User: The patch at issue is crowded with arginines, with a tryptophan and a glutamate among them and a cluster of leucines alongside. It belongs to a chromo domain-containing protein from Mycena rosella, and the binder covering it is an antibody Fv. Numbering is sequential along each chain.

Target: MGTPNAAPGATDLRSAVEVESDNENDSDEEETGIEFFNGHRWESRRNLEFQVVWTDGDVTWEPLANVNDCAAMEEYLVHRNIDDPLLLSKHKFLINPALKATNA
Starting binder, heavy chain H: and light chain L: VH: QVQLQESGPGLVKPSETLSLTCTVSGGSVSGFDLSWIRQPPGKGLEWIGYINKRGNTSYNPSLKSRVTISVDTAKNQFSLNLNSVTAADTAVYYCARDPDLLSDDDDDDDDVMVWGQGTPVTVSS VL: DIVMTQSPLSLPVTPGEPASMSCRSSQSRVRKYELDPVDWYLQKPGQSPQLLIYLIINRASGVSDRFSGSGSGTNFTLKISRVEAEDVGVYYCMQDNPTQDTFGPGTKVDIK

How are the variants judged?

Reply: By computation alone: both the complexes and the binding effects are predicted, not measured, so real binding remains unknown. Each variant is compared with the working design, at first the starting binder.

User: Take H: aspartate 98 to glutamine with L: asparagine 58 to aspartate. H:Asp98, in CDR-H3, forms salt bridges with target Arg45 and Arg46; L:Asn58, in CDR-L2, only grazes target Lys90. Is the predicted effect on affinity positive, negative or null?

Reply: Negative, and by a wide margin; the working design stays. The model no longer places either new residue reliably, so there are no new contacts to read. Glutamine is polar but uncharged, which probably suits two arginines poorly.

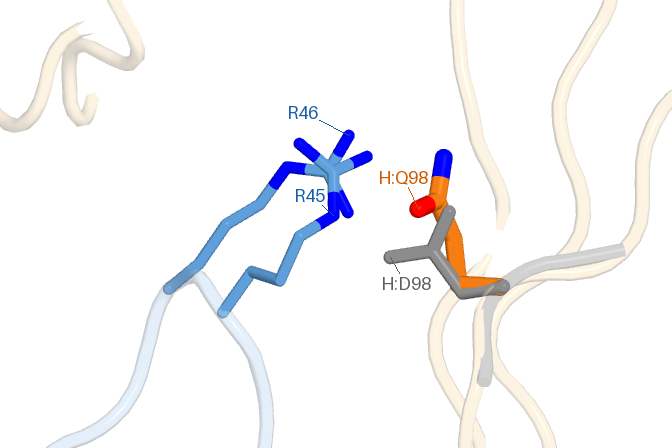
H: aspartate 98 to glutamine, laid onto the earlier design's pose, near target Arg45 and Arg46 (old side chain gray, new one orange, target blue). In every panel, a dashed line is a polar contact in that particular model; only those that persist from model to model count as bonds in the text.

User: Now H: aspartate 98 to tryptophan, with H: tyrosine 50 to glycine. H:Tyr50, in CDR-H2, packs against target Arg46. What happens to binding strength?

Reply: It decreases in the prediction, so neither replacement is kept. H:Trp98 stacks on Arg45 but cannot form a salt bridge, and H:Gly50 has no lasting contact. The likely cost is lost charge pairing and lost packing, though the two can't be separated.

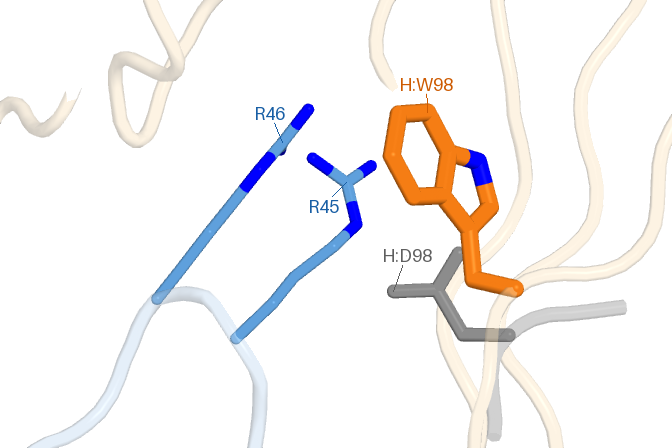
H: aspartate 98 to tryptophan, beside target Arg45 and Arg46.

User: Consider H: arginine 54 to lysine with L: leucine 55 to phenylalanine. H:Arg54, in CDR-H2, salt-bridges target Glu43; L:Leu55, in CDR-L2, packs on target Trp42 and Arg45. Keep or drop?

Reply: Either way; predicted binding doesn't shift, and the working design stands unchanged. H:Lys54 loses the salt bridge, while L:Phe55 reaches Trp42, Arg46, Leu48 and Leu86. The larger ring's extra contact may offset the lost charge pair.

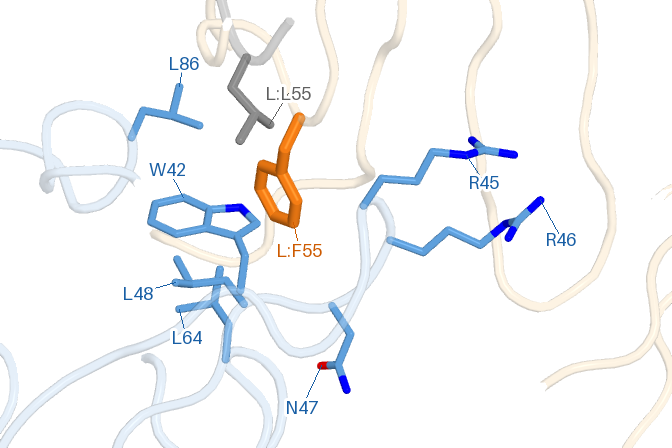
L: leucine 55 to phenylalanine, among target Trp42, Arg45, Arg46 and Leu86.

User: How would H: leucine 101 to isoleucine and L: aspartate 96 to glutamine change the interaction? H:Leu101, in CDR-H3, packs on target Trp42, Ser44 and Arg45; L:Asp96, in CDR-L3, salt-bridges Arg45.

Reply: Together they would weaken it, by prediction, and are not carried forward. H:Ile101 keeps all three contacts, whereas L:Gln96 merely brushes Arg45 and Arg46. The missing charge at L:96 is the more visible loss, but the pair was not tested apart.

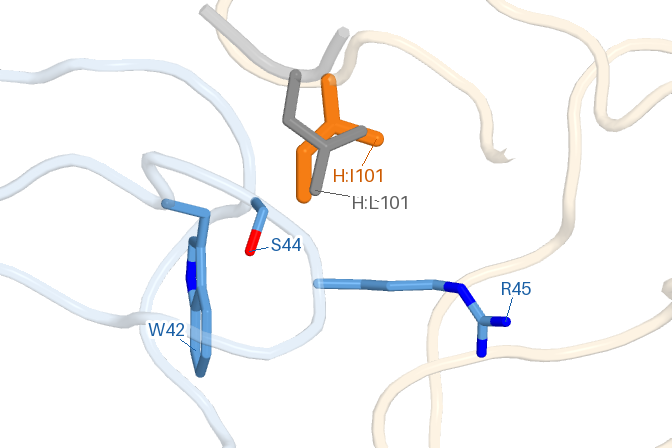
H: leucine 101 to isoleucine, against target Trp42, Ser44 and Arg45.

User: Four replacements come together here: H: aspartate 33 to serine, H: leucine 102 to glutamine, L: arginine 59 to valine and L: aspartate 96 to asparagine. H:Asp33, in CDR-H1, salt-bridges target Arg46; H:Leu102, in CDR-H3, packs on Arg41 and Glu43; L:Asp96 pairs with Arg45; L:Arg59, in CDR-L2, has no steady contact. Does the set tend to improve or spoil binding?

Reply: It tends to spoil it, the model predicts, so the working design remains. H:Ser33 scarcely meets Arg46, H:Gln102 keeps Glu43 but loses Arg41, L:Asn96 packs on Arg46, and L:Val59 touches nothing steadily. Losing two acids that face arginines is a plausible cause.

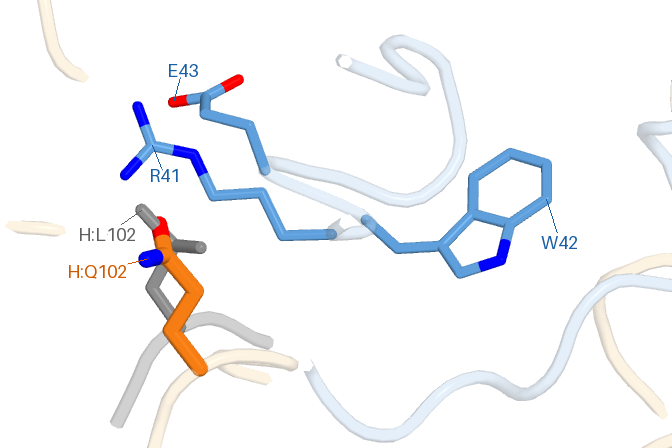
H: leucine 102 to glutamine, near target Arg41, Trp42 and Glu43.

User: What of H: aspartate 98 to tyrosine, replacing the partner of Arg45 and Arg46, with L: arginine 59 to histidine at that contact-free position? Positive, negative or null for affinity?

Reply: Negative, strongly so in the prediction; both are dropped. H:Tyr98 packs on Arg45 without a salt bridge, and L:His59 still lacks a steady partner. L:Lys32 gains a salt bridge with target Asp69, but an aromatic ring probably can't replace the acid's charge.

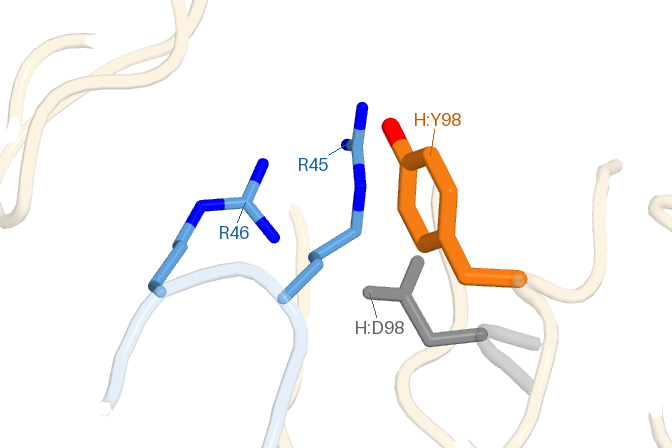
H: aspartate 98 to tyrosine, facing target Arg45 and Arg46.

User: Then H: tyrosine 50 to isoleucine with H: leucine 101 to tryptophan. The tyrosine packs on target Arg46, the leucine on Trp42, Ser44 and Arg45. What is the impact on binding strength?

Reply: Predicted binding strength falls sharply, and the working design is unchanged. H:Ile50 still packs on Arg46, but H:Trp101 gives up Trp42 for Lys90, and H:Asp33 and H:Asp98 both lose their salt bridges with Arg46. Tryptophan's bulk may be too much for this spot.

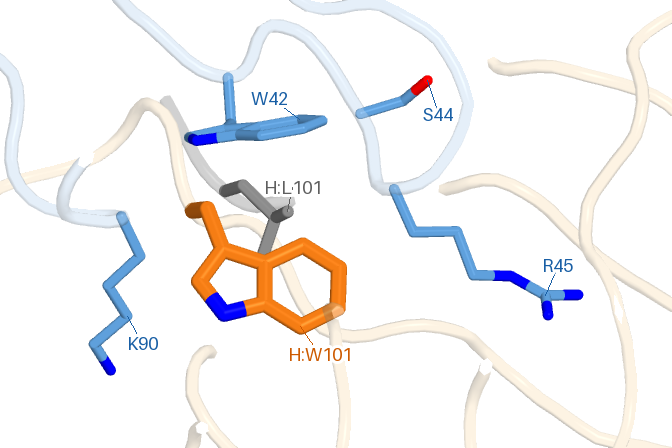
H: leucine 101 to tryptophan, with target Trp42, Ser44, Arg45 and Lys90.

User: Would you keep H: leucine 101 to isoleucine when it comes with L: proline 37 to histidine? H:Leu101 has the contacts just described; L:Pro37, in CDR-L1, lightly touches target Arg45 and Leu86.

Reply: Drop it; binding is predicted to suffer. H:Ile101 again holds Trp42, Ser44 and Arg45, L:His37 packs on Arg46, and H:Arg54 gains a salt bridge with target Glu49. These contacts don't explain the decline.

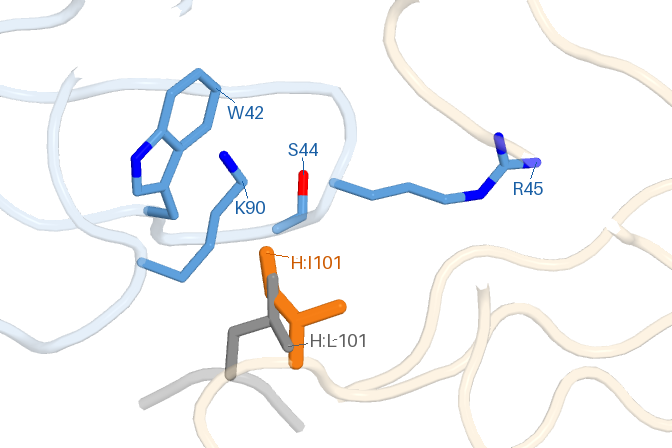
H: leucine 101 to isoleucine, near target Trp42, Ser44, Arg45 and Lys90.

User: Another set of four: H: tyrosine 50 to tryptophan, L: arginine 29 to tyrosine, L: leucine 35 to isoleucine and L: isoleucine 57 to tyrosine. H:Tyr50 packs on target Arg46. In CDR-L1, L:Arg29 salt-bridges Asp84 and L:Leu35 packs on Trp42, Leu64 and Leu86; in CDR-L2, L:Ile57 packs on Leu87. How would the interaction change?

Reply: It would weaken, according to the model, so none is adopted. H:Trp50 keeps Arg46 and L:Tyr57 adds a hydrogen bond to Asp84, but L:Tyr29 has no steady contact and L:Ile35 keeps only Leu86. Less charge pairing and less greasy contact may outweigh the gains.

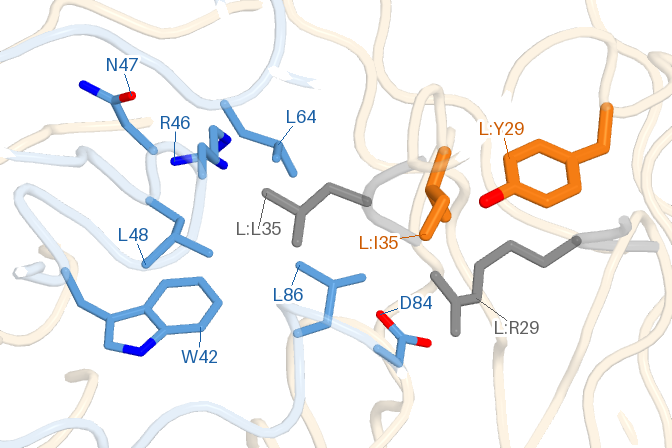
L: leucine 35 to isoleucine and L: arginine 29 to tyrosine, near target Trp42, Leu64, Asp84 and Leu86.

User: Does L: arginine 31 to tyrosine with L: leucine 55 to isoleucine tend to improve or spoil binding? L:Arg31, in CDR-L1, has no steady contact; L:Leu55 packs on target Trp42 and Arg45.

Reply: It tends to improve it, the prediction says, and both replacements enter the working design. L:Tyr31 lightly touches Asn68, and L:Ile55 holds Trp42. Nearby, L:Tyr33 also packs on Glu74 and L:Ile56 on Leu87. The added contact may help, but the credit is shared.

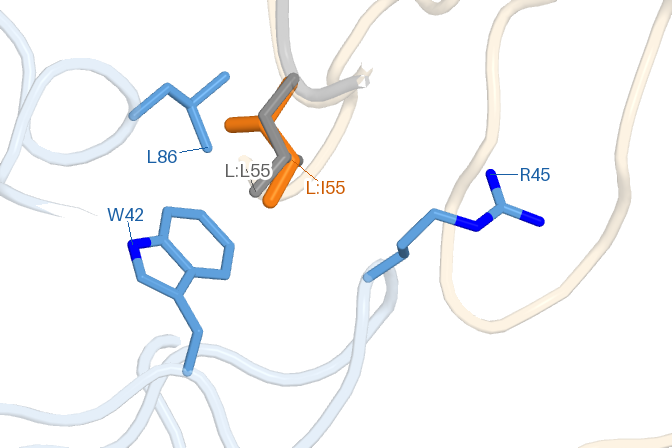
L: leucine 55 to isoleucine, beside target Trp42, Arg45 and Leu86.

User: On that updated design, try H: leucine 101 to isoleucine, L: aspartate 36 to asparagine, L: proline 37 to threonine and L: glutamine 100 to arginine. H:Leu101 packs on target Trp42, Ser44 and Arg45; L:Asp36 grazes Leu86 and L:Pro37 packs on it; L:Gln100, in CDR-L3, has no steady contact. Positive, negative or null?

Reply: Positive, as predicted, and all four are carried forward. H:Ile101 retains its contacts, L:Thr37 now packs on Trp42 as well as Leu86, L:Asn36 still grazes Leu86, and L:Arg100 touches nothing steadily. The extra Trp42 contact may contribute, but no single replacement can claim the gain.

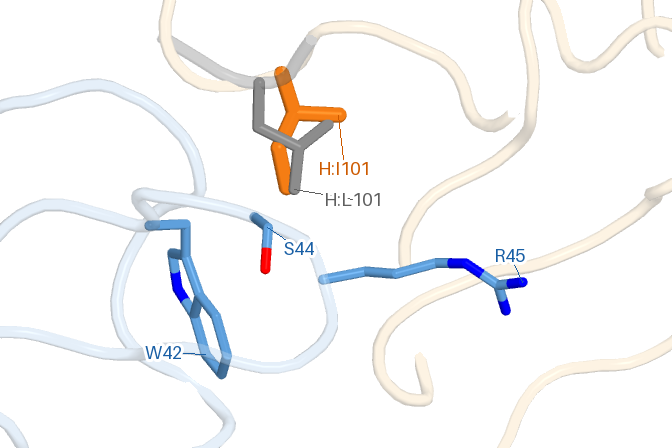
H: leucine 101 to isoleucine, on target Trp42, Ser44 and Arg45.

User: Next, H: aspartate 98 to arginine, L: tyrosine 31 to alanine, L: leucine 35 to phenylalanine and L: aspartate 101 to tyrosine. H:Asp98 pairs with target Arg45 and Arg46, and L:Asp101, in CDR-L3, with Arg46; L:Tyr31 packs on Asn68, and L:Leu35 on Trp42, Arg46, Asn47 and Leu64. What happens to binding strength?

Reply: It decreases greatly in the prediction; the working design stays. H:Arg98 sits against like-charged Arg45. L:Ala31 barely meets Asn68, L:Phe35 trades Asn47 and Leu64 for Leu86, and L:Tyr101 hydrogen-bonds Arg46. Repulsion between arginines is a likely contributor.

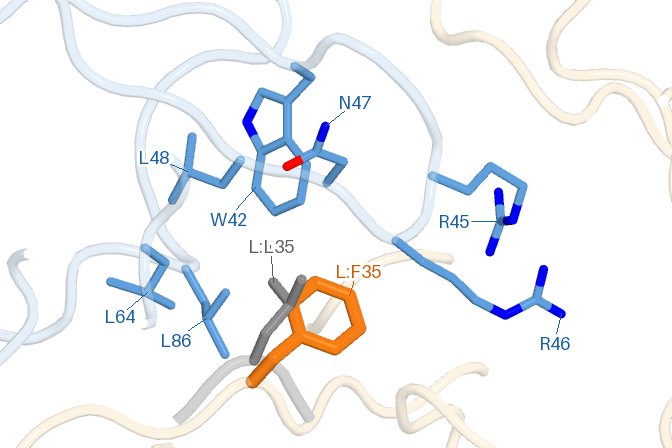
L: leucine 35 to phenylalanine, among target Trp42, Arg46, Leu64 and Leu86.

User: Keep or drop H: aspartate 98 to asparagine with L: tyrosine 33 to threonine? The aspartate is the same arginine partner; L:Tyr33, in CDR-L1, packs on target Asn68, Met73, Glu74, Leu77 and Pro85, and hydrogen-bonds Glu74.

Reply: Drop it; binding is predicted to suffer badly. Neither new residue is placed with confidence, so contacts can't be compared. Asparagine lacks the acid's charge and threonine lacks the aromatic ring, so either could be to blame.

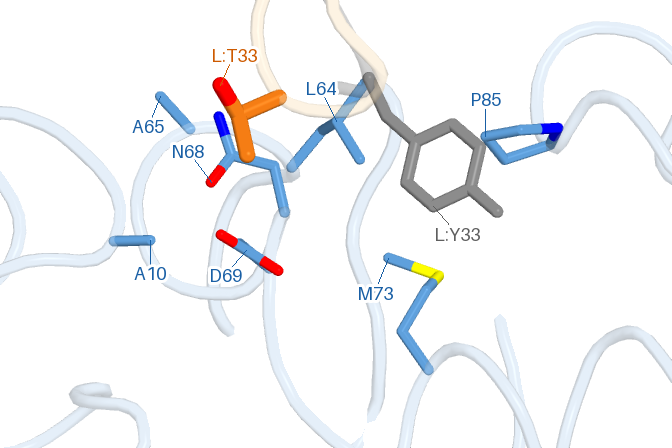
L: tyrosine 33 to threonine, laid onto the earlier design's pose, near target Leu64, Asn68, Met73 and Pro85.

User: How would H: serine 35 to alanine, H: arginine 54 to serine, H: isoleucine 101 to valine and L: lysine 32 to tyrosine act together? H:Ser35, in CDR-H1, barely touches target Arg46; H:Arg54 salt-bridges Glu43 and Glu49, though close to Arg41; H:Ile101 packs on Trp42, Ser44 and Arg45; L:Lys32, in CDR-L1, salt-bridges Glu74.

Reply: They would weaken the interaction considerably, by prediction, and are not kept. H:Val101 preserves its contacts, but H:Ala35 and H:Ser54 have no steady ones and L:Tyr32 only grazes Asn68. Losing two basic residues that face glutamates is a reasonable suspect.

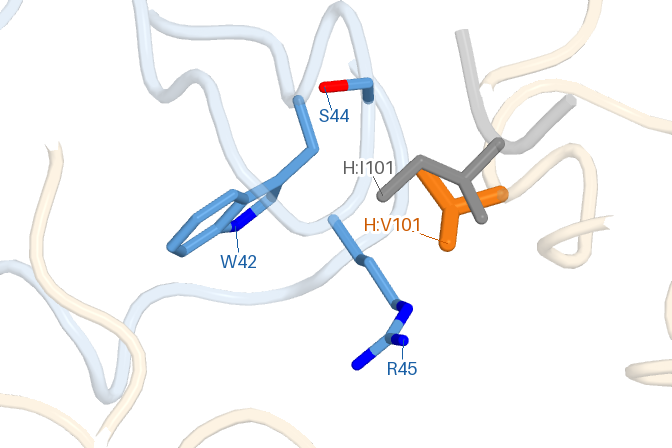
H: isoleucine 101 to valine, against target Trp42, Ser44 and Arg45.

User: Does L: aspartate 39 to glycine with L: aspartate 96 to alanine improve or spoil binding? Both aspartates, in CDR-L1 and CDR-L3, salt-bridge target Arg45.

Reply: The pair tends to improve it, on the model's prediction, and joins the working design. L:Gly39 has no steady contact and L:Ala96 barely brushes the arginines, but L:Asp101 now pairs with Arg45 as well as Arg46, and H:Asp111, in CDR-H3, salt-bridges Lys90. With other acids still at Arg45, these two may have been surplus.

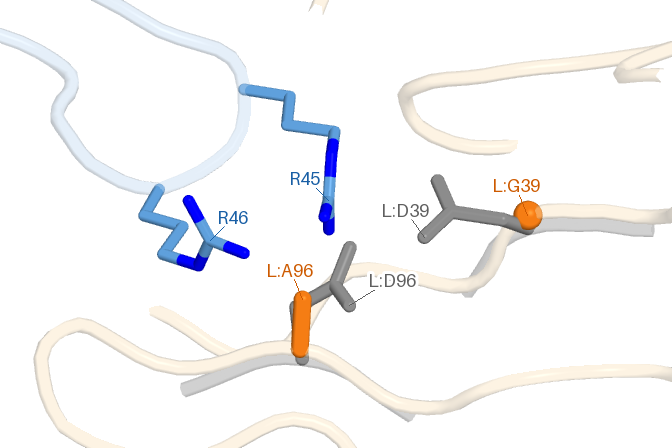
L: aspartate 96 to alanine and L: aspartate 39 to glycine, by target Arg45 and Arg46.

User: And L: glutamate 34 to valine with L: asparagine 97 to tryptophan? L:Glu34, in CDR-L1, skims target Leu64 and Leu86; L:Asn97, in CDR-L3, skims Arg46. Is the effect on affinity positive, negative or null?

Reply: Negative, and large in the prediction, so both are dropped. L:Trp97 packs on Arg46 and Leu64, and L:Val34 still skims Leu86, but H:Asp111 loses its salt bridge with Lys90. That lost charge pair may matter, though it hardly accounts for so large a drop.

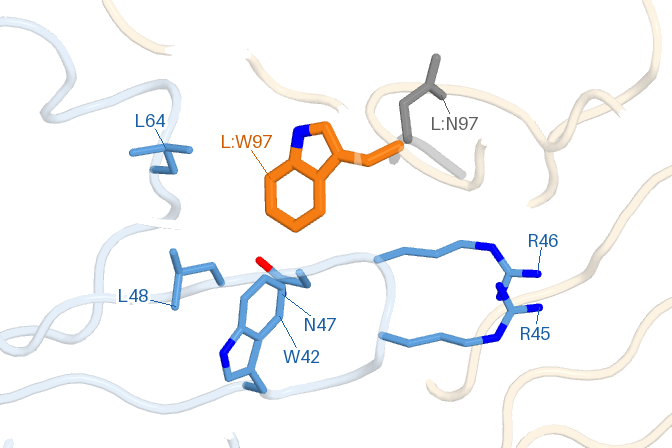
L: asparagine 97 to tryptophan, near target Trp42, Arg46 and Leu64.

User: Which design is best overall?

Reply: The one carrying the three accepted sets: H: leucine 101 to isoleucine, and on L: arginine 31 to tyrosine, aspartate 36 to asparagine, proline 37 to threonine, aspartate 39 to glycine, leucine 55 to isoleucine, aspartate 96 to alanine and glutamine 100 to arginine. It is predicted to bind far better than the start.

Final binder: VH: QVQLQESGPGLVKPSETLSLTCTVSGGSVSGFDLSWIRQPPGKGLEWIGYINKRGNTSYNPSLKSRVTISVDTAKNQFSLNLNSVTAADTAVYYCARDPDILSDDDDDDDDVMVWGQGTPVTVSS VL: DIVMTQSPLSLPVTPGEPASMSCRSSQSRVYKYELNTVGWYLQKPGQSPQLLIYIIINRASGVSDRFSGSGSGTNFTLKISRVEAEDVGVYYCMQANPTRDTFGPGTKVDIK

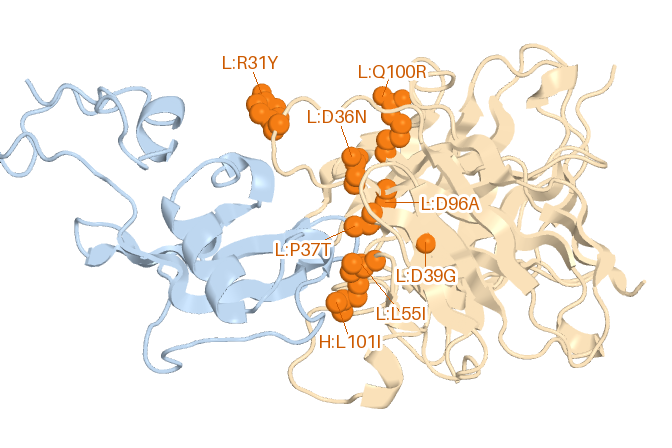
The whole final complex, target pale blue and binder pale orange, with side chains that differ from the start as orange spheres.

User: So what does this target want from a binder?

Reply: The predictions favor acids facing Arg45 and Arg46, above all at H:98, where glutamine, asparagine, tyrosine, tryptophan and arginine all lose, though always with other replacements. H:Asp33 and L:Asp101 support it. More acid isn't always better: removing L:Asp39 and L:Asp96 together helps, although glutamine or asparagine at L:96 appears in losing sets.

Basic residues suit the glutamates: H:Lys53 and H:Arg54 at Glu43, L:Lys32 at Glu74. H:54 is less clear-cut, since lysine there is neutral alongside L:Phe55.

Trp42 and the leucines favor mid-sized greasy side chains at H:101, L:35 and L:55. Isoleucine at H:101 is tolerated rather than proven better, as it loses in two sets and wins in one. L:Tyr33 and H:Tyr50 look worth keeping as aromatics, with the caveat that their replacements were never tested alone.

Avoid a basic residue against the arginines, and don't assume that more packing means better binding: tryptophan at H:101 or L:97 gains contacts within variants that lose badly.